The target is Stage 0 sporulation protein A homolog: MKTILYVDDNPLDIELTLEAIKENQILNPIIVANDGLEALAYLKSEGIYAKRKPGNPCMVLLDLKMPRMDGLEFLAIVKKAENYKRIPVILLTSSREESDLIKGYNLGVNAYVVKPLDFLALIEVVKQIGIFWAIINELPSE

The starting binder is an antibody Fv with a heavy chain (HC) and a light chain (LC): VH: QITLKESGPTLVKPTQTLTLTCTFSGFQVKYGKKTMSWIRQPPGKALEWLASIDDDDDKEYNPSLKSRLTVTKDTSKNQVVLTMTNMDPVDTATYYCAREVNYTFLYWGQGTLVTVSS VL: DIQMTQSPSSLSTSVGDRVTITCRASQDIDDKLAWYQQKPGKAPKLLIYDATRLLSGVASRFSGSGSGTDFTFTISSLQPEDVATYFCQQAKSSLPTFGQGTKLEIK

A model of the two together, with the target as the first chain:
Amino acid sequence: MKTILYVDDNPLDIELTLEAIKENQILNPIIVANDGLEALAYLKSEGIYAKRKPGNPCMVLLDLKMPRMDGLEFLAIVKKAENYKRIPVILLTSSREESDLIKGYNLGVNAYVVKPLDFLALIEVVKQIGIFWAIINELPSE
Amino acid sequence: QITLKESGPTLVKPTQTLTLTCTFSGFQVKYGKKTMSWIRQPPGKALEWLASIDDDDDKEYNPSLKSRLTVTKDTSKNQVVLTMTNMDPVDTATYYCAREVNYTFLYWGQGTLVTVSS
Amino acid sequence: DIQMTQSPSSLSTSVGDRVTITCRASQDIDDKLAWYQQKPGKAPKLLIYDATRLLSGVASRFSGSGSGTDFTFTISSLQPEDVATYFCQQAKSSLPTFGQGTKLEIK
């Protein structure tokens, strides 16, 4: 699927990110989960997602700090599951310094991006990890 | 692109009621509630939050001014309206509308100066 | 309500200098602090939210730090276009409150 699963509990980050992506005509469906439990329910097609069409998102944008299940707990579960461990994961961090620190933990994620995520940052990171083919956009002919 | 624009009178007399309209457009994402806010700034002074209203018609008012303020919305016109009664010269200020997210003001209109004098 | 105290009230310094502005909250607001830039006759512009997070398009010479009650805004190397009033705002409570502002000028 070309759905992006975006896991973040900060309304300001979410608003900035979603508006920036949509302003640049990225057409991928984006599902926002506000904690790791909601994100897992999405992957498993459970709870409020019980009627969703099965299938993995093309990528996960993941914030590590969330109330009910933080991003590290979510990541650990996903990376142990055969059905989910190959899903590309992009960690969203608060600063360059936080990114450098977290890289030292070798979390098995595909990339790190400092928040807020905008169009150029998204395009650069998906090219870096080789999944640019997953981006759906509608650009004017030039 | 997101735009916000305040409109209404620029001069009012003491005791009159001020009505300001904020017209907004360009918000393309339907995630969460859309909260719109009114904030004023007297010349050379600090900003003061006045009122907020969201998509569920939940309203919040600055307690020191609550008896004088009413905020309403017209979703079909993408408008939010502020009414402030019994205007006084100390209420002379630039009035802004803004998009509020998590009590932070992300996008601002250009503002409109309202002068209260005889 | 939560009072925000900003210092200094004004500051005059030279291009290239490091600028530091502080903001103190009357009670713990975690990291829920925003910094705004306001140029004369213009609307405020949000620069930093959640104490440390720069908005896209904001120059990297701007930074924020702190948590709890004490917060700092820094311009690492002042540029002529940075002449403005800067102010903090707490976003912890449903009654948003603003600092009085710091007017920044170039000598």

The site centers on a target helix where hydrophobic P11, L12, I14, L16 and L18 lie among acidic D13, E15 and E19. The binder meets it mainly through the loops CDR-H1, CDR-H3 and CDR-L2. Numbering runs sequentially along each chain and follows no antibody scheme. Nothing here rests on binding measurements: every structure and every effect is a prediction.

What happens when HC R99H and LC D50S replace two charged residues? HC R99, in CDR-H3, forms a salt bridge with target E15, while LC D50, in CDR-L2, hydrogen-bonds to target N10 and sits near the like charge of D13. The mutant is expected to be a weaker binder than the start and is dropped. It has no reliable placement on the target. Losing the salt bridge is a plausible cause, but the two mutations cannot be separated.

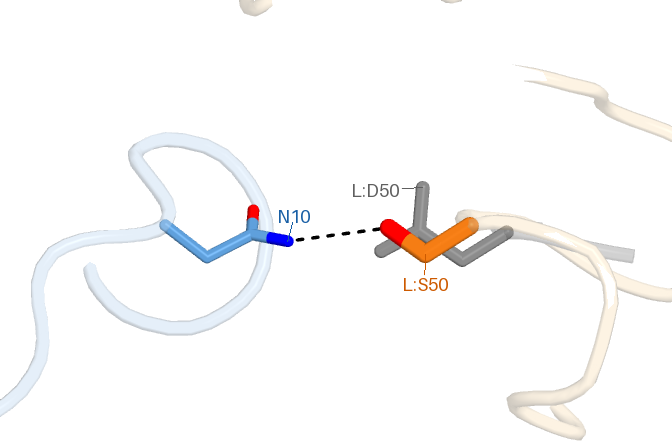
LC D50S is shown beside target N10, with the old side chain in gray, the new one in orange and the target in blue. The close-ups each come from a single predicted structure, whose polar contacts are dashed; a bond that most other predictions lack is treated as absent in the text.

How much does one hydroxyl matter? LC Y49F removes it from a framework tyrosine that lies against target L12, D13 and L16 and hydrogen-bonds to D13. Computed binding goes down, so the tyrosine stays. The mutant's position is uncertain, and since phenylalanine keeps the ring, the hydrogen bond probably helps anchor the light chain.

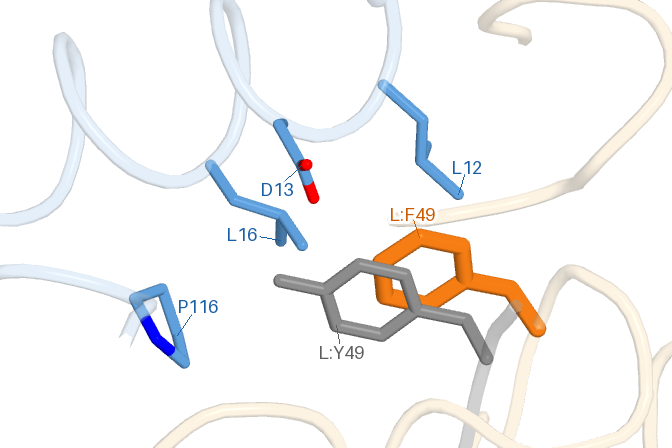
LC Y49F is shown with target L12, D13, L16 and P116.

Can rings replace two aliphatic side chains, as in HC V29Y/L106H? HC V29, in CDR-H1, touches target L18, E19 and K22, with a backbone hydrogen bond to E19, and HC L106, in CDR-H3, rests on target L12, E15 and L16. The pair is predicted to destabilize the complex and is set aside. No dependable arrangement emerges. Tyrosine may be too bulky, or histidine too polar for the target's leucines.

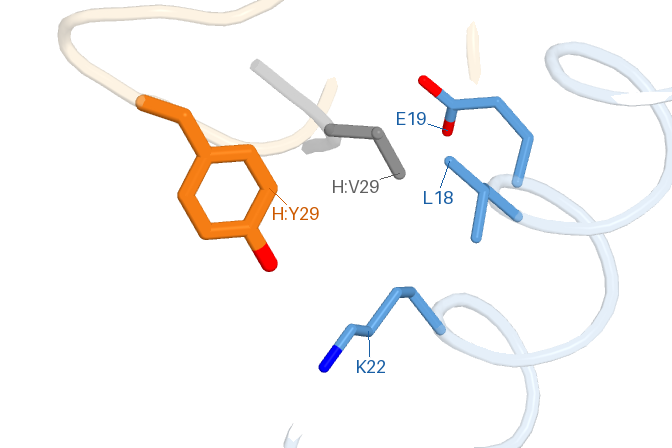
HC V29Y is laid onto the earlier design's pose beside target L18, E19 and K22.

What does LC S56G do, given that this CDR-L2 serine contacts and hydrogen-bonds to target D118? Computed binding is essentially unchanged, and the start remains the best design so far. Glycine only grazes target L16, K115 and P116. HC F27 gains contact with target E19, while LC Y49 loses its contact with target L16. The serine's hydrogen bond appears dispensable.

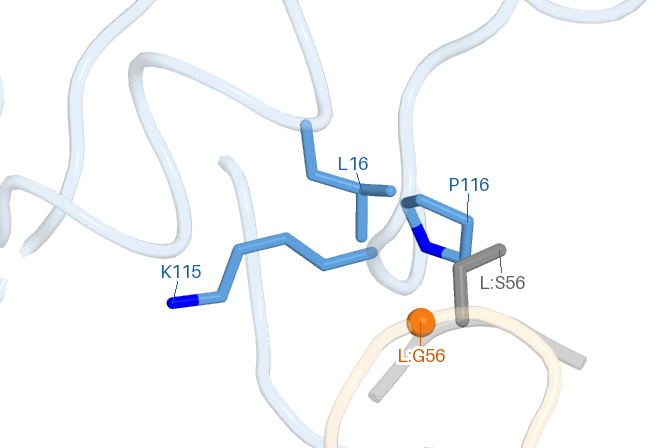
LC S56G is shown near target L16, K115 and P116, with the old binder laid onto the new pose.

Does it matter which positive residue faces target D13? LC R53K changes a CDR-L2 arginine that forms a salt bridge there and also lies near the positive target K115. The mutation is expected to help, and the mutant becomes the best design so far. Lysine keeps both the salt bridge and the like-charged neighbor, so the contacts do not explain the gain.

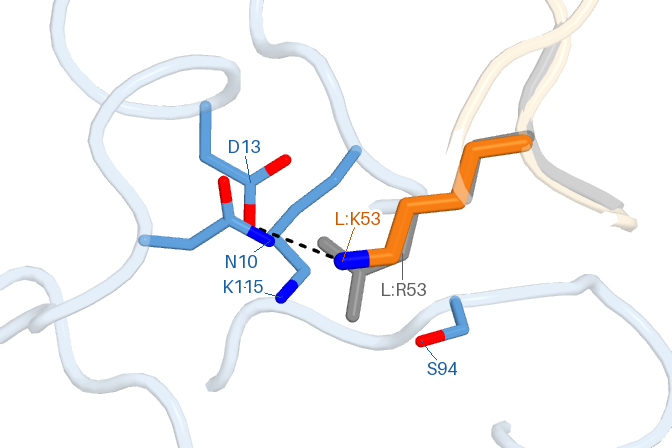
LC R53K is shown with target N10, D13, S94 and K115.

What if a side chain keeps its shape but gains a hydroxyl? HC V29T does this to the valine lying against target L18, E19 and K22. The change is computed to be about neutral and is not kept. Threonine retains the contacts with target L18 and E19, including the backbone hydrogen bond, but leaves K22. A small polar residue seems to be tolerated here.

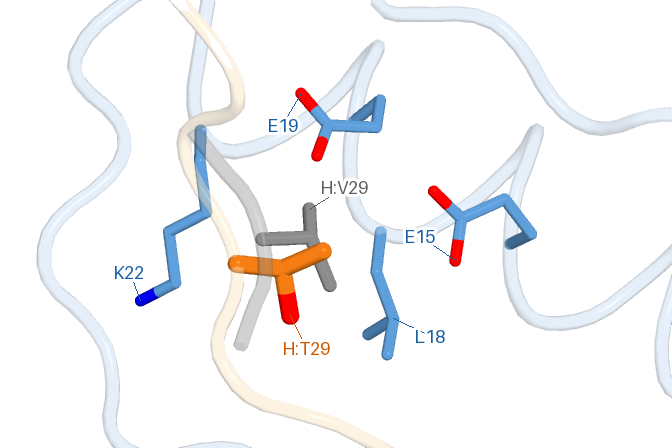
HC V29T is shown with target E15, L18, E19 and K22.

How does HC V29N fare alongside LC L55M? The first replaces that same valine, and the second a CDR-L2 leucine resting on target L16. Computed binding goes up, and both mutations are carried forward. HC N29 keeps the contact with target L18 and the backbone bond to E19, and adds hydrogen bonds to E15 and E19. LC M55 still meets target L16. An amide donating to two carboxylates could explain the gain, though methionine may contribute too.

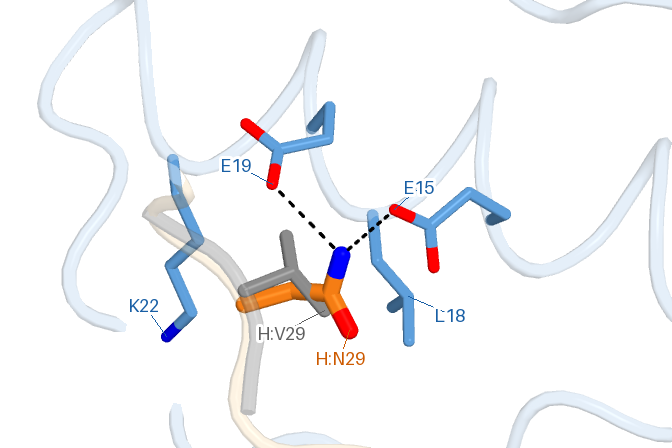
HC V29N is shown with target E15, L18, E19 and K22.

What follows from HC N29T/K34L with the reversal LC M55L? HC N29 hydrogen-bonds to target E15 and E19, HC K34 in CDR-H1 forms a salt bridge with target E15, and LC M55 touches target L16. The combination is computed to be unfavorable and is discarded. Neither new HC residue holds a steady contact, and hydrogen bonds vanish between HC Q28 and target E19 and between HC Y31 and target N34. LC L55 still touches target L16, and HC L106 gains contact with target E15. Stripping partners from the glutamates probably loosens CDR-H1.

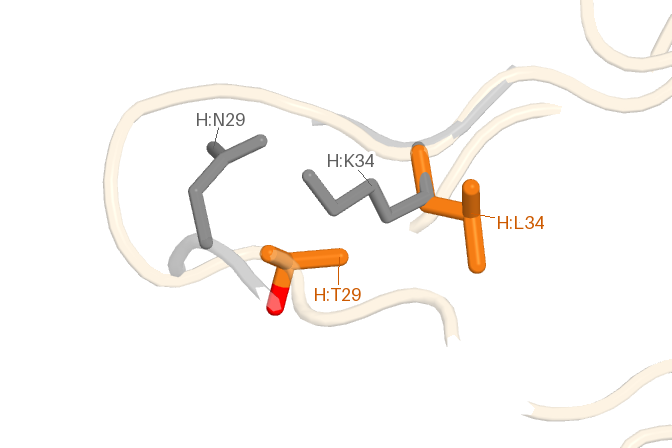
HC N29T/K34L is shown with the old binder laid onto the new pose.

Would more hydrophobic surface suit this helix? HC Q28F/T104L replaces a CDR-H1 glutamine that has a backbone hydrogen bond to target E19 and a CDR-H3 threonine that touches target L12. The mutant is expected to be a much weaker binder and is not retained. It cannot be placed with confidence. Either larger side chain might crowd the interface.

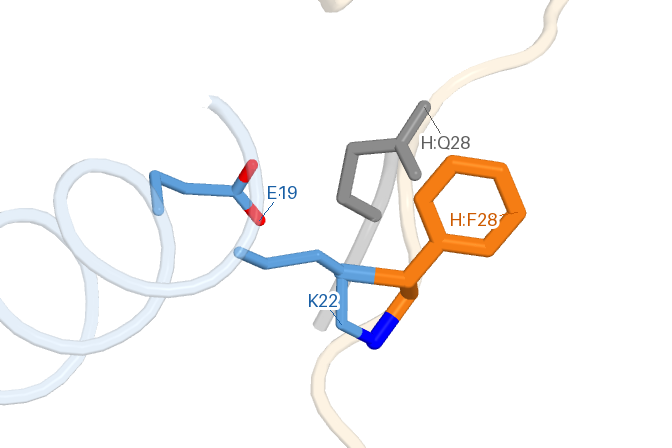
HC Q28F is shown with target E19 and K22.

And HC T104W alone, which offers target L12 a broad ring in place of the small threonine? Computed binding goes down sharply, so threonine stays. Again no trustworthy pose appears. Together with the mutant carrying leucine here, this suggests that there is little spare room at HC position 104.

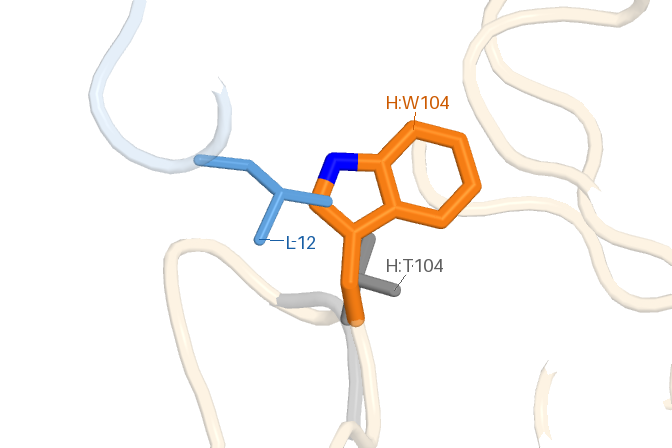
HC T104W is shown beside target L12.

What comes of removing two aromatic residues and adding another, with HC Y31Q and LC Y49V/L54W? HC Y31, in CDR-H1, covers target I14, L18 and V32 and hydrogen-bonds to N34. LC Y49 contacts target L12, L16 and D13, while LC L54, in CDR-L2, merely brushes target P116. The set is predicted to destabilize the complex greatly and is dropped. Its binding geometry is unresolved. Each tyrosine combines packing with a hydrogen bond, so their loss is a likely cause, although the tryptophan could also interfere.

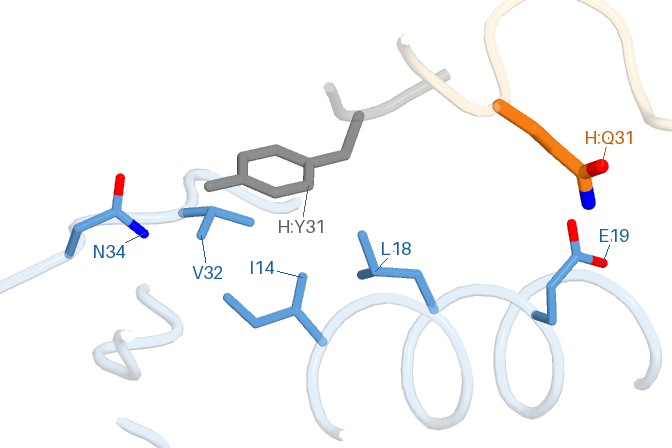
HC Y31Q is laid onto the earlier design's pose with target I14, L18, E19, V32 and N34.

Can a positive charge move from one loop to another? HC N29R replaces the asparagine bonded to target E15 and E19, and LC K53Y replaces the lysine paired with target D13. This is expected to hurt a great deal, and neither mutation is kept. The mutant finds no well-defined position. Arginine may be too long despite its complementary charge, and tyrosine cannot maintain the salt bridge.

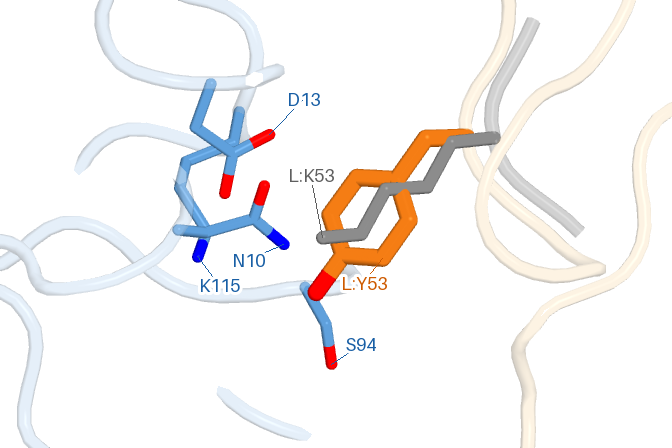
LC K53Y is shown with target N10, D13, S94 and K115.

How does an added negative charge play near this acidic helix? HC N102D alters a CDR-H3 asparagine that leans on target P11. The mutant is expected to be a stronger binder and becomes the best design so far. Aspartate keeps that contact and also reaches target L12. The loop may sit more snugly, but the contacts give no clear reason to prefer the charge.

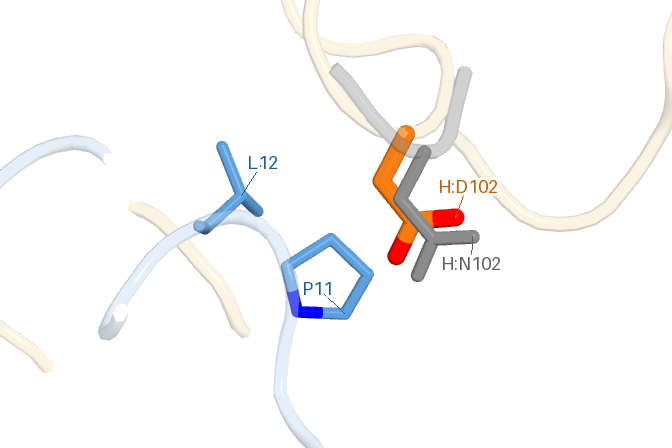
HC N102D is shown with target P11 and L12.

Could leucine serve where asparagine touches target L18 and hydrogen-bonds to E15 and E19? HC N29L is computed to be strongly unfavorable, so asparagine remains. Leucine makes no lasting contact, HC Q28 loses its backbone bond to target E19, and HC Y31 comes off target I14 and L18. HC R99 and HC Y107 pick up contacts with target E19. Since valine and threonine are both accommodated here, leucine's size or shape probably matters along with the lost hydrogen bonds.

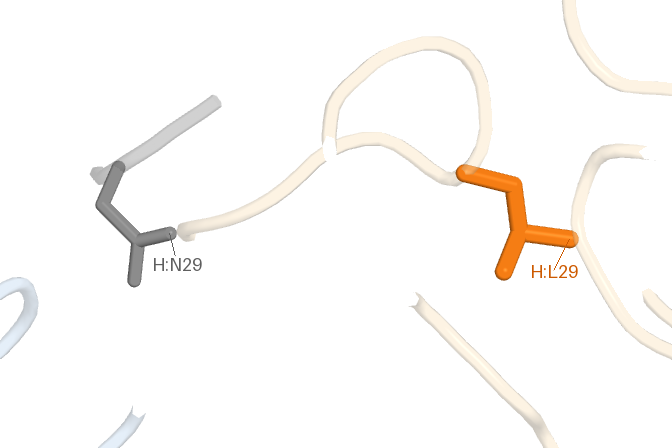
HC N29L is shown with the old binder laid onto the new pose.

Does the acidic site welcome the extra positive charges of HC F27V/L106K and LC Y49R? HC F27, in CDR-H1, just skims target E19, and HC L106 lies on target L12, E15 and L16. LC Y49 shares those two leucines and bonds to target D13. Computed binding falls steeply, and the mutant is discarded. No convincing pose is found. A likely reason is that charged groups replace the side chains covering the helix's hydrophobic patch.

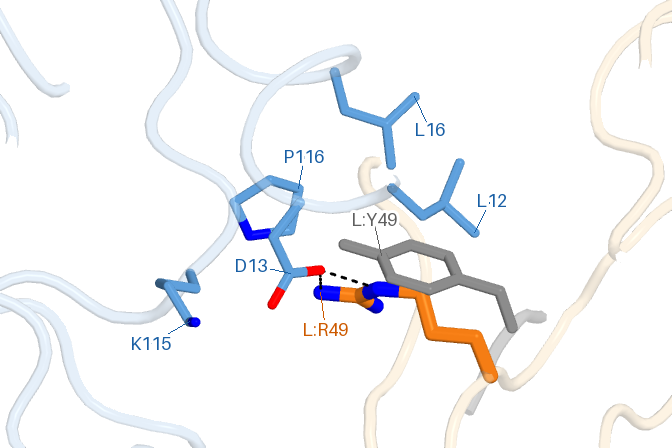
LC Y49R is shown with target L12, D13, L16, K115 and P116.

What about residues that make no steady contact with the target? HC G32N/M36I changes two in CDR-H1, and LC K32R changes one in CDR-L1. Together they are predicted to stabilize the complex, and all three are carried forward. HC N32 hydrogen-bonds to target E15 and the backbone of P11, HC I36 makes no regular contact, and LC R32 only brushes target L12. Target E19 trades its hydrogen bonds with HC Q28 and HC N29 for packing and a hydrogen bond with HC Y107. The new asparagine offers the most visible explanation, but no mutant tests it alone.

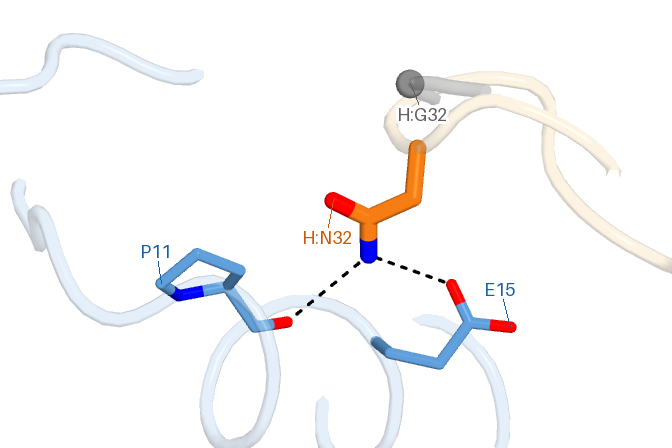
HC G32N is shown with target P11 and E15.

How does the interface respond to LC Y49I/D50Q? The tyrosine spans target L12 and L16 and hydrogen-bonds to D13, while the aspartate hydrogen-bonds to target N10. The pair is expected to hurt severely and is not adopted. Isoleucine reaches only target L12, and glutamine makes glancing contact with N10 and L12. HC Y31 loses target I14 and N34, and HC D102 loses target P11, although HC N29 and HC L106 gain contacts with target E15. Removing the light chain's hydrogen bonds may shift the whole binder.

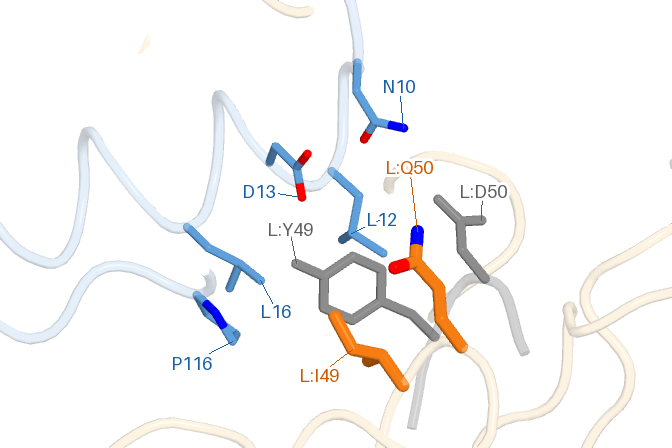
LC Y49I/D50Q is shown with target N10, L12, D13, L16 and P116.

The best design overall carries HC V29N/G32N/M36I/N102D and LC K32R/R53K/L55M. It is expected to be a much stronger binder than the start, though its interface is predicted with only moderate confidence.

Its sequence is: VH: QITLKESGPTLVKPTQTLTLTCTFSGFQNKYNKKTISWIRQPPGKALEWLASIDDDDDKEYNPSLKSRLTVTKDTSKNQVVLTMTNMDPVDTATYYCAREVDYTFLYWGQGTLVTVSS VL: DIQMTQSPSSLSTSVGDRVTITCRASQDIDDRLAWYQQKPGKAPKLLIYDATKLMSGVASRFSGSGSGTDFTFTISSLQPEDVATYFCQQAKSSLPTFGQGTKLEIK

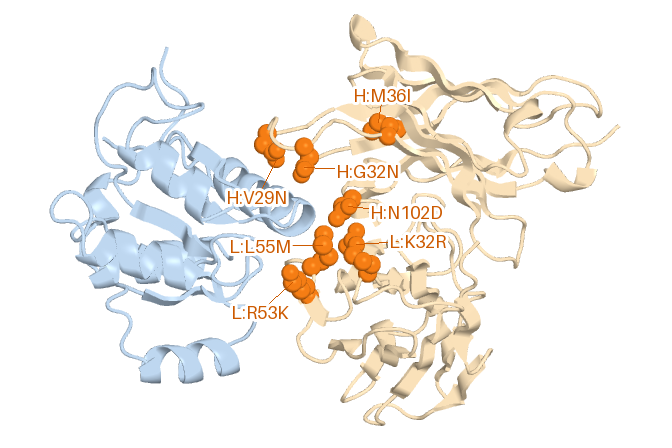
The whole final complex is shown with the target in pale blue, the binder in pale orange and the side chains that differ from the start as orange spheres.

For this target, the predictions favor a binder that covers the helix's hydrophobic residues with closely fitting side chains. HC V101, HC T104, HC L106, LC Y49 and LC M55 gather around target L12 and L16, while HC Y31 covers target I14, L18 and V32 and bonds to N34. Beside target P11, aspartate is preferred to asparagine at HC position 102.

They also favor polar partners around that patch. Target D13 takes the hydroxyl of LC Y49 and a positive residue at LC position 53, where lysine is preferred to arginine. Target E15 pairs with HC R99 and HC N32, target E19 with HC Y107, and target N10 with LC D50. HC position 29, against target L18, suits a compact residue such as asparagine, valine or threonine.

The predictions argue against larger side chains at HC positions 29 and 104, and against replacing LC Y49, even with phenylalanine. Less certainly, because the evidence comes from combined mutations, they also discourage a polar or charged residue at HC position 106, the loss of HC Y31, and giving up the salt bridges to target D13 and E15.